# Design review of a nanobody against the Enterobacterales Tail Fiber Assembly Protein

Target, Tail Fiber Assembly Protein: MGYCGLRIRIINMMLMKNFTATTKQLDGVSIMVFIDEDGNDWYKSQGEFSTTTLKFMFDEKGNVVAASWDASMLAPENLSVSEIEKKSVPVNFFEPGKRWVYDGEKITPFVYSQEELHQQAKDQLDRLLSDAREKIVIPQTKLMAGRTLTDSQLKELNTWLDYIDELEACDITVRPVNFPETPQ

Starting nanobody (VHH): EVQLVESGGGVVQPGGSLRLSCAASGFSISTYIMYWYRQAAGIERELIASIGLDGRTRYVDSVKGRFTISRDNSENTMYLQMNSLRAEDTGLYYCASADSYLILFDPRFIPYWGQGTLVTVSS

Modelled complex:
């Protein structure tokens, strides 16, 4: 009688993890089947999902890649499959262009982490700086060689130098990141 | 064999209009979700519009109000009416299709694609 642990009333949602494709022989014909990490066959098991739930495939990061009310529509090569109740499907789930993540309990909108947002801003800053530095290479080289620039060339050079100064002063830790407008 | 063939691409000035067609063969578009994707140079394909079995249309924000997806089941053909075209609409336009009971979030799982038709918006 020693049950250990909290038994929360959770609807038992079926989960099949980490399918791989394998080949079976059936009457001398090779067929492809999907076997999960517990050795369960997708085609034999897909009928065990509830008929009223949304079935969905997700990758190792939890990204939802496809869904159907009919489990037989799914082909879970290198993916996991679970189900959620209709009432738990996000309101805008069927809108095109949305990304969704499964956390083992519910499906929620994809959100970049703060670290990922910072890296995206840094990559963009690095691109803008690289492009701006290309704009000053020739004028800089001419000045270093002892040549003079026309008034127009000097104005353009100073415009790009001011832009570089603004980029280097950007605080990419705040949201939204406000990059200065590129000259020209 | 399942085939999707786009047509109607061309060169147009900003503010102009084009109508793209996607002719399907080997299946009935009435049982499939139909999609339009576009790909600009150096960018991955992006979904722009879809139409379901019940005729319900969906659009991404960048084309809402300017583009209209439609289909003619009797001609087995999907259309994209593009109005108020902009330079950023330039790209290769693909039609794509999947079974209506399969909701797809990753285009790698779309089983049927056309070859694309080029739209160029320039002065």
């Amino acid at each position: 009688m020693g049950y250990c642990g909290l038994r929360i009333r959770i609807i038992n949602m079926m989960l099949m993890k980490n399918f791989t494709a394998t080949t079976k022989q059936l009457d001398g014909v090779s067929i492809m089947v999907f076997i999960d990490e517990d050795g369960n066959d997708w085609y034999k098991s897909q009928g065990e999902f509830s008929t009223t739930t949304l079935k969905f495939m997700f990758d190792e990061k939890g990204n939802v890649v496809a869904a159907s009310w009919d489990a037989s529509m799914l082909a879970p090569e290198n993916l996991s499959v679970s189900e959620i109740e209709k009432k738990s499907v996000p309101v805008n789930f069927f809108e095109p262009g949305k990304r969704w993540v499964y956390d083992g309990e519910k499906i929620t909108p994809f959100v970049y982490s703060q670290e990922e947002l910072h890296q995206q801003a840094k990559d963009q800053l690095d691109r803008l700086l690289s492009d701006a530095r290309e704009k000053i290479v020739i004028p800089q080289t001419k000045l270093m060689a002892g040549r003079t620039l026309t008034d127009s060339q000097l104005k353009e050079l100073n415009t790009w130098l001011d832009y570089i100064d603004e980029l280097e002063a950007c605080d990419i830790t705040v949201r939204p990141v406000n990059f200065p407008e590129t000259p020209q | 064999e399942v085939q999707l063939v786009e047509s109607g691409g061309g060169v147009v000035q900003p503010g102009g209009s084009l109508r793209l067609s996607c002719a399907a063969s080997g299946f009935s578009i009435s049982t499939y979700i139909m999609y339009w994707y576009r790909q600009a140079a150096g960018i991955e394909r992006e979904l722009i519009a879809s139409i379901g079995l019940d005729g319900r249309t969906r659009y991404v924000d960048s084309v809402k109000g300017r583009f209209t997806i439609s289909r003619d089941n009797s001609e087995n053909t999907m259309y994209l009416q593009m109005n108020s075209l902009r330079a950023e609409d330039t790209g290769l336009y693909y039609c794509a299709s999947a079974d209506s009971y399969l909701i797809l979030f990753d285009p790698r799982f779309i089983p049927y694609w056309g070859q694309g038709t080029l739209v160029t918006v320039s002065s």

The site centres on a target strand running from V65 to S68. The binder's CDR3 lies along it, with backbone hydrogen bonds from Y101, I103, F105 and D106. On one side, binder D99, Y101 and L102 gather around the target's helical M73. On the other, binder F105 meets target V64, V65, F93 and W100. Binder F109 rests against target V65 and L79, while framework L47 and CDR2 R58 reach the target loop around P96.

Numbering is sequential along each chain and follows no antibody scheme. All structures and binding effects here are computed estimates that only experiments could confirm.

## CDR3 along the target strand

With I103K, the binder is predicted to grip the target less well than the starting design. I103 pairs its backbone with target A67 and lays its side chain against A67 and F94. The lysine variant cannot be placed reliably, but putting a charge against these nonpolar residues is a plausible cost.

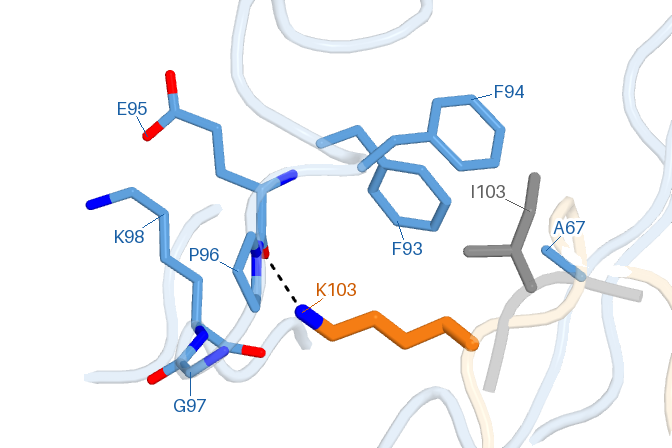
I103K near target A67, F94 and P96, with the old side chain in gray, the new one in orange and target residues in blue. Each close-up shows one of several predicted models, with close polar atoms joined by dashes; the text follows the consensus of the predictions, so the two can differ.

When F105T and D106G are introduced together, predicted binding declines. Both original residues form backbone hydrogen bonds with target V65, and the F105 ring sits among target V64, V65, F93 and W100. Threonine would cover much less of that surface, and glycine could slacken the paired backbone. The variant has no dependable pose, and the two effects cannot be separated.

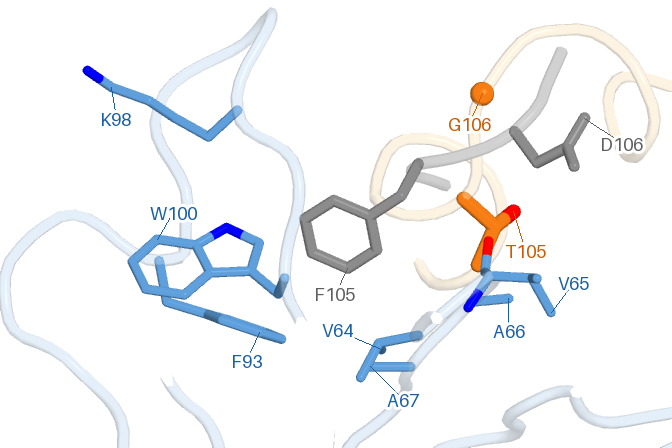
F105T and D106G laid onto the parent's pose, with target V64, V65, F93 and W100.

## Around target M73

The variant with S50M and L102F is expected to bind more weakly than the parent sequence. Binder S50 only grazes target P96, while L102 leans on target M73. Both replacements add bulk, so crowding is possible at either place, although the model settles on no arrangement that could show it.

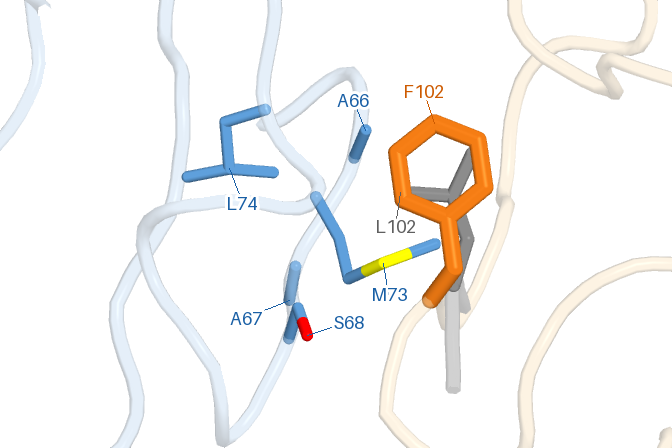
L102F beside target A66, M73 and L74.

Pairing L102W with I103L hurts predicted binding. A large indole replaces the leucine beside target M73, and the side chain facing target A67 and F94 branches at a different carbon. The new contacts are uncertain and neither change is isolated. Since both residues stay hydrophobic, the result suggests that shape matters too.

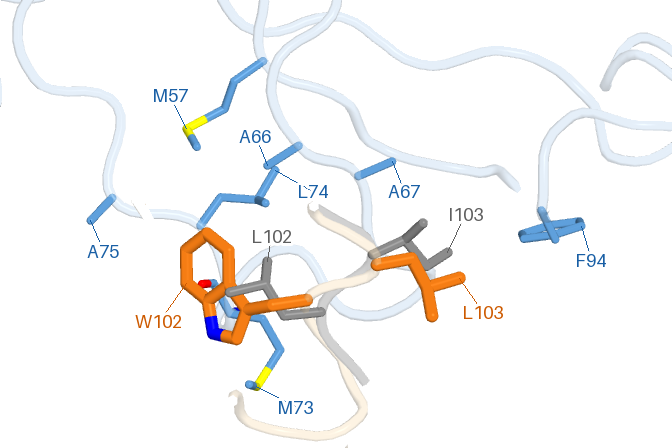
L102W and I103L laid onto the parent's pose, with target A67, M73, L74 and F94.

L102M alone on the binder brings predicted binding down relative to the parent sequence. Methionine is about as large as leucine but unbranched and more flexible, and it may sit less firmly against target M73 in this version of the loop. Without a reliable pose, that reading is tentative. The starting design remains the parent sequence.

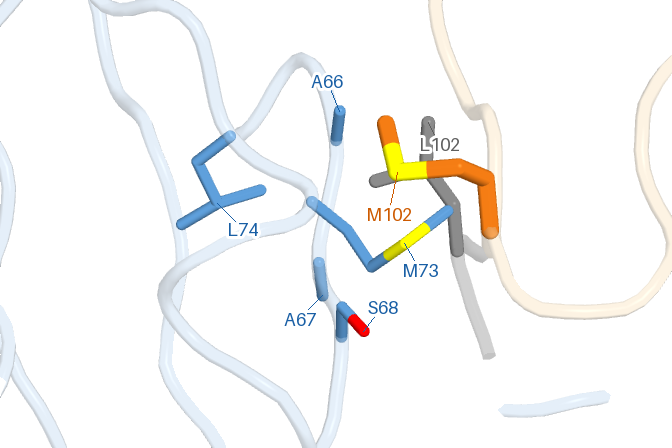
L102M with target A66, M73 and L74.

The modelled grip of the Y101G variant tightens. Y101 hydrogen-bonds through its backbone to target S68 and rests its side chain on target M73. Glycine keeps the bond and gives up the packing. Lost contact does not itself explain a gain, but removing the ring may relieve crowding or let the loop turn more easily. Y101G is carried forward.

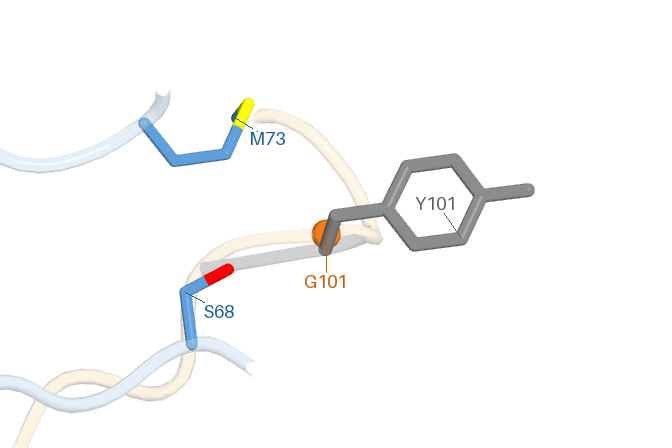
Y101G beside target S68 and M73.

With L102I, the binder is predicted to hold the target about as well as the new parent sequence. Isoleucine keeps the contact with target M73 and also reaches A66 and L74. Elsewhere, binder F105 picks up target A66, while binder I103 loses its packing against target A67. These shifts may offset one another, and the parent sequence stays as it is.

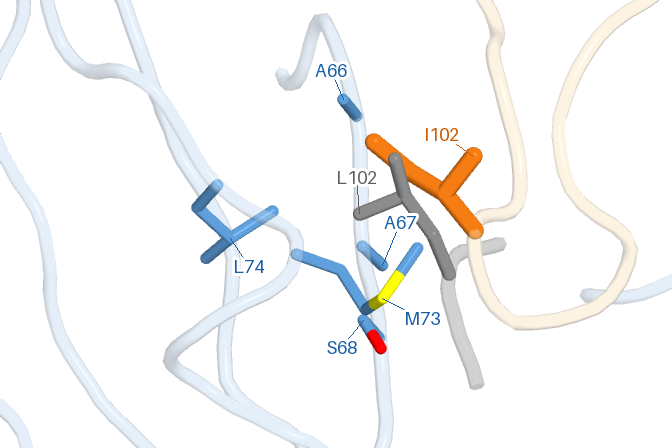
L102I among target A66, M73 and L74.

## The aromatic patch and the flanks of the strand

When F105Y is introduced into the parent sequence, computed binding declines. Tyrosine keeps the contacts with target V64, V65, F93 and W100 and the backbone pairing with V65, and it adds a hydrogen bond to the backbone of target F93. The contacts therefore do not explain the loss. Possibly the new bond fails to repay the cost of stripping water from a hydroxyl and fitting it into a nonpolar patch.

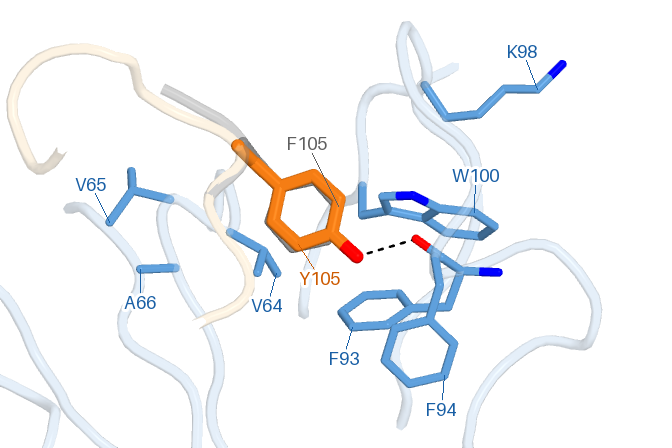
F105Y among target V64, V65, F93 and W100.

The D99L variant is expected to bind on par with the parent sequence. Aspartate and leucine both lie against target M73, and binder F105 gains a contact with target A66. Exchanging a charge for a hydrophobic group brings no clear benefit, which suggests that this contact is undemanding about chemistry. The binder keeps D99.

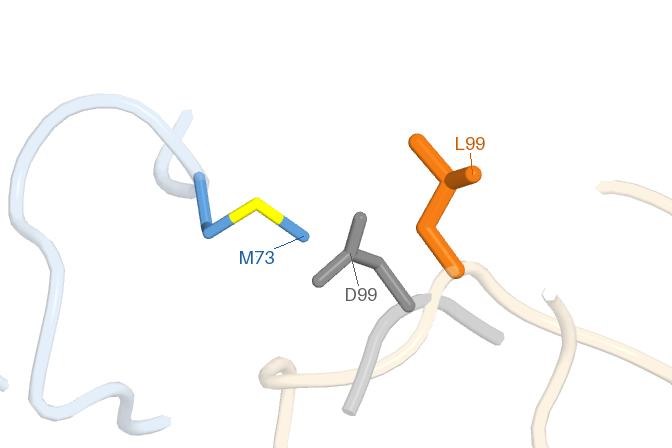
D99L next to target M73.

The change L104I helps predicted binding. Either side chain only brushes target V65 and A66, so direct contacts offer no explanation. Isoleucine branches at its beta carbon and tends to favor an extended backbone, which might steady its neighbors I103 and F105 as they pair with the target strand. L104I joins Y101G in the parent sequence.

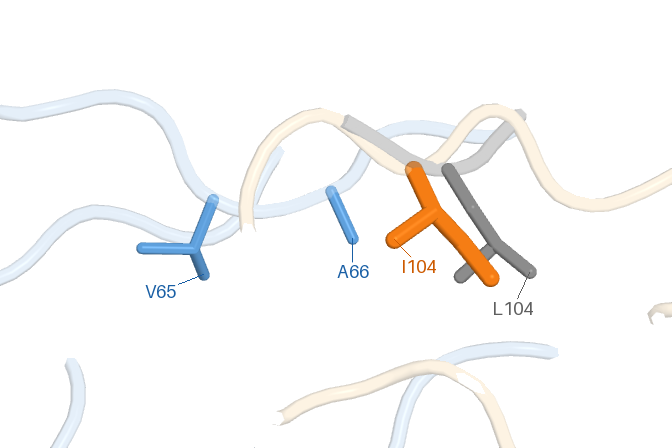
L104I alongside target V65 and A66.

L102S on the binder sends predicted binding down. Where leucine sits against target M73, serine makes only glancing contact with target A67, S68 and M73, and binder D99 loses its packing on M73 as well. A small polar residue seems to leave this hydrophobic surface poorly covered.

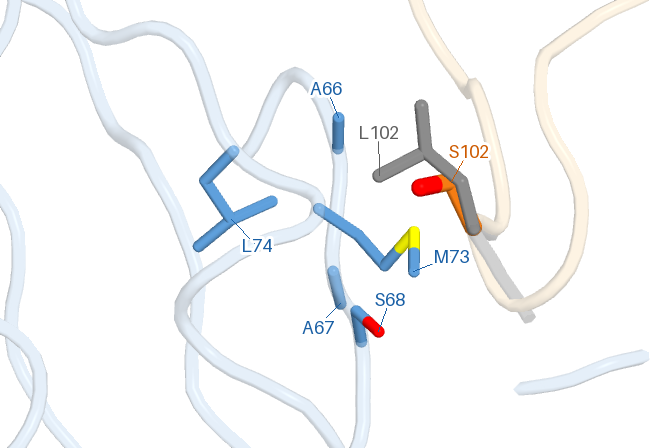
L102S near target A67, S68 and M73.

## The target loop at P96 and the strand at V65

The modelled grip of the variant with R58K and I104L loosens. In the parent sequence, binder R58 lies against target P96. Lysine keeps that contact and adds a hydrogen bond to the backbone of target F94, while binder position 104 still just skims target V65 and A66. Because I104L undoes a favorable change, it is the likelier cause, and the effect of R58K alone is unknown.

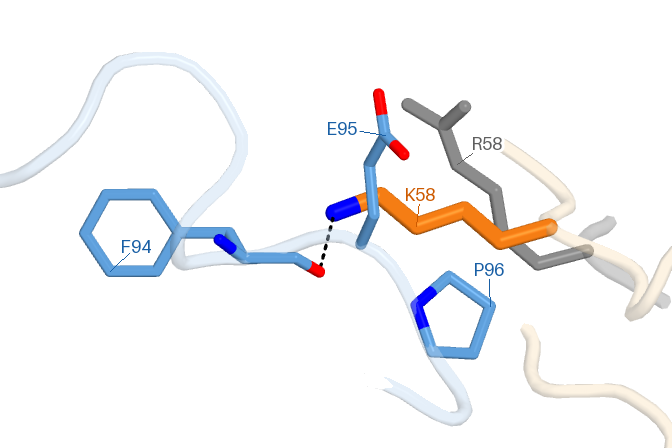
R58K beside target F94, E95 and P96.

With D106I, the binder is predicted to grip the target about the same. Isoleucine still touches target V65 but lacks the backbone hydrogen bond that aspartate makes there, and binder I103 no longer packs against target A67. A more hydrophobic contact with the valine may make up for those losses. The change is not kept.

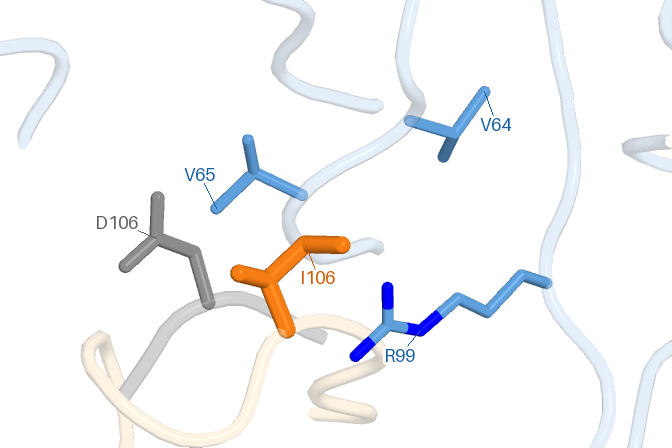
D106I with target V64, V65 and R99.

When S50K and F105D are introduced together, predicted binding declines sharply, and no trustworthy pose emerges. Binder S50 has only marginal contact with target P96, whereas F105 nestles against target V64, V65, A66, F93 and W100. Replacing that ring with a short, charged side chain probably sacrifices much hydrophobic packing, though the long lysine at position 50 may contribute to the loss too.

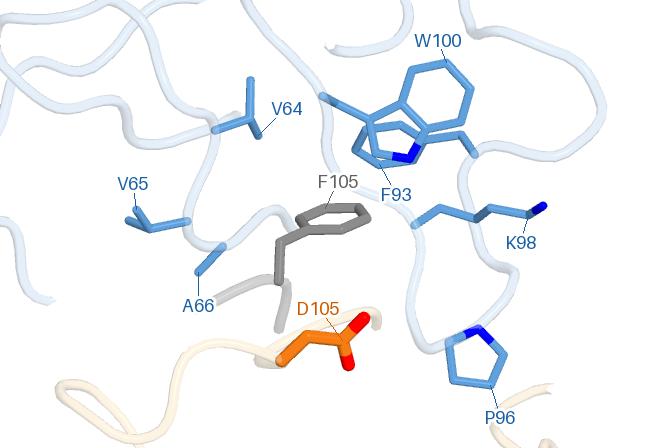
F105D among target V64, V65, A66, F93 and W100.

## Between the target strand and helix

The G101I variant is expected to bind more weakly than the parent sequence. Isoleucine preserves the backbone hydrogen bond to target S68 and restores a side-chain contact with target M73. Tyrosine also makes that contact, and both fare worse than glycine. The binder seems to benefit more from space or backbone freedom at position 101 than from packing there.

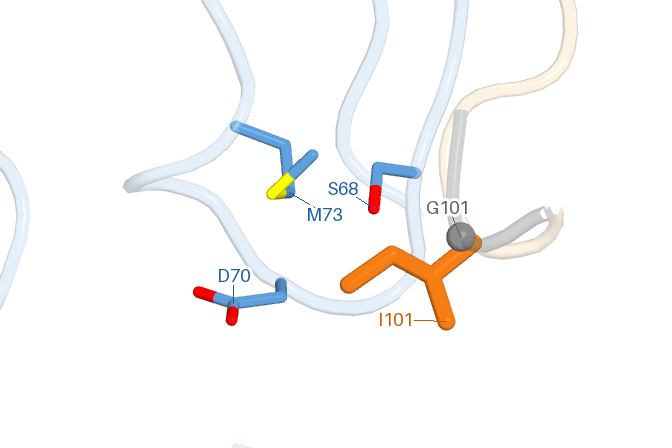
G101I near target S68, D70 and M73.

Combining L102M with D106Y leaves predicted binding about unchanged. Methionine extends the leucine's contact with target M73 to L74. Tyrosine stays against target V65, loses the backbone pairing there and forms a hydrogen bond to target R99. L102M alone is unfavorable in the starting design, so either D106Y compensates or the loop with G101 and I104 accepts methionine more readily. Neither change is carried forward.

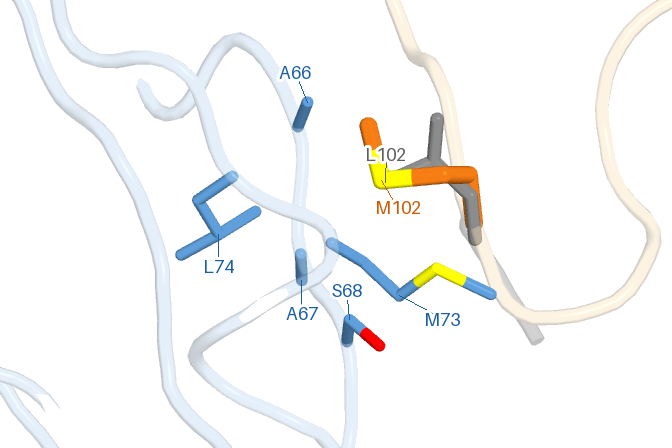
L102M beside target A66, M73 and L74.

L53P and L102I together on the binder bring predicted binding up relative to the parent sequence, and both are kept. Isoleucine again reaches target A66 and L74 in addition to the M73 that leucine touches. Position 53, in CDR2, has no persistent target contact as either leucine or proline. Since L102I alone is neutral in an earlier parent sequence, the gain could come from proline stiffening CDR2, from I102 fitting better alongside I104, or from the combination.

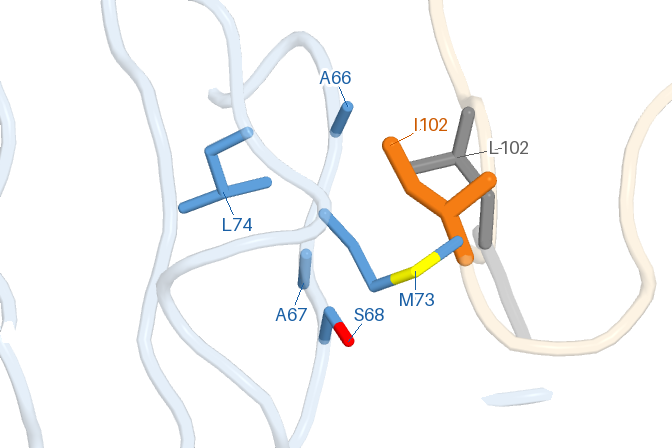
L102I with target A66, M73 and L74.

## The interface as a whole

The best design overall carries L53P, Y101G, L102I and L104I. It is predicted to bind far better than the starting design, with moderate confidence in its modelled interface.

Final sequence: EVQLVESGGGVVQPGGSLRLSCAASGFSISTYIMYWYRQAAGIERELIASIGPDGRTRYVDSVKGRFTISRDNSENTMYLQMNSLRAEDTGLYYCASADSGIIIFDPRFIPYWGQGTLVTVSS

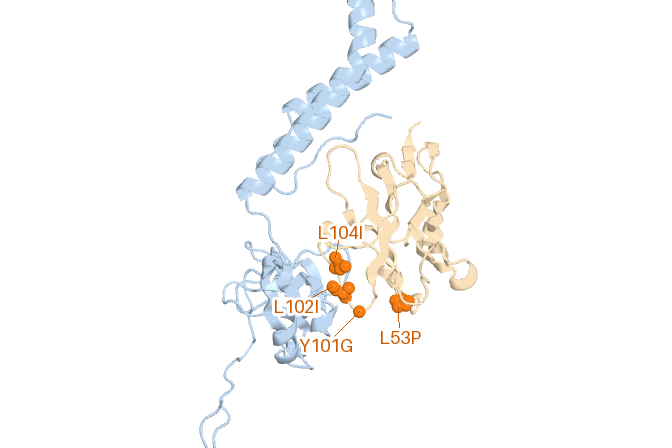
The whole final complex, with the target in pale blue, the binder in pale orange and the side chains that differ from the start as orange spheres.

The predictions favor a CDR3 whose backbone follows the target strand, with binder position 101 bonded to target S68, 103 to A67, and 105 and 106 to V65. At 105 they favor phenylalanine against the patch around target V64, F93 and W100. Even tyrosine does worse, as do the paired changes containing threonine or aspartate. At 103 they favor keeping isoleucine against target F94 and avoiding lysine.

Near target M73, the preferred arrangement is glycine at binder position 101 followed by a medium-sized hydrophobic residue, leucine or isoleucine, at 102. Serine at 102 is unfavorable, methionine gives mixed results, and aromatic residues appear only in weaker paired variants. Isoleucine is favored at 104 despite its slight contact, while proline at 53 is supported only together with I102.

Binder positions 99 and 106 appear tolerant of hydrophobic replacements. Binder L47 and R58 cover target P96, and binder F109 covers target V65 and L79, but none is varied on its own. Overall, the predictions favor keeping charge off the nonpolar patches and bulk out of position 101, and an added contact or hydrogen bond is not by itself a reason to expect tighter binding.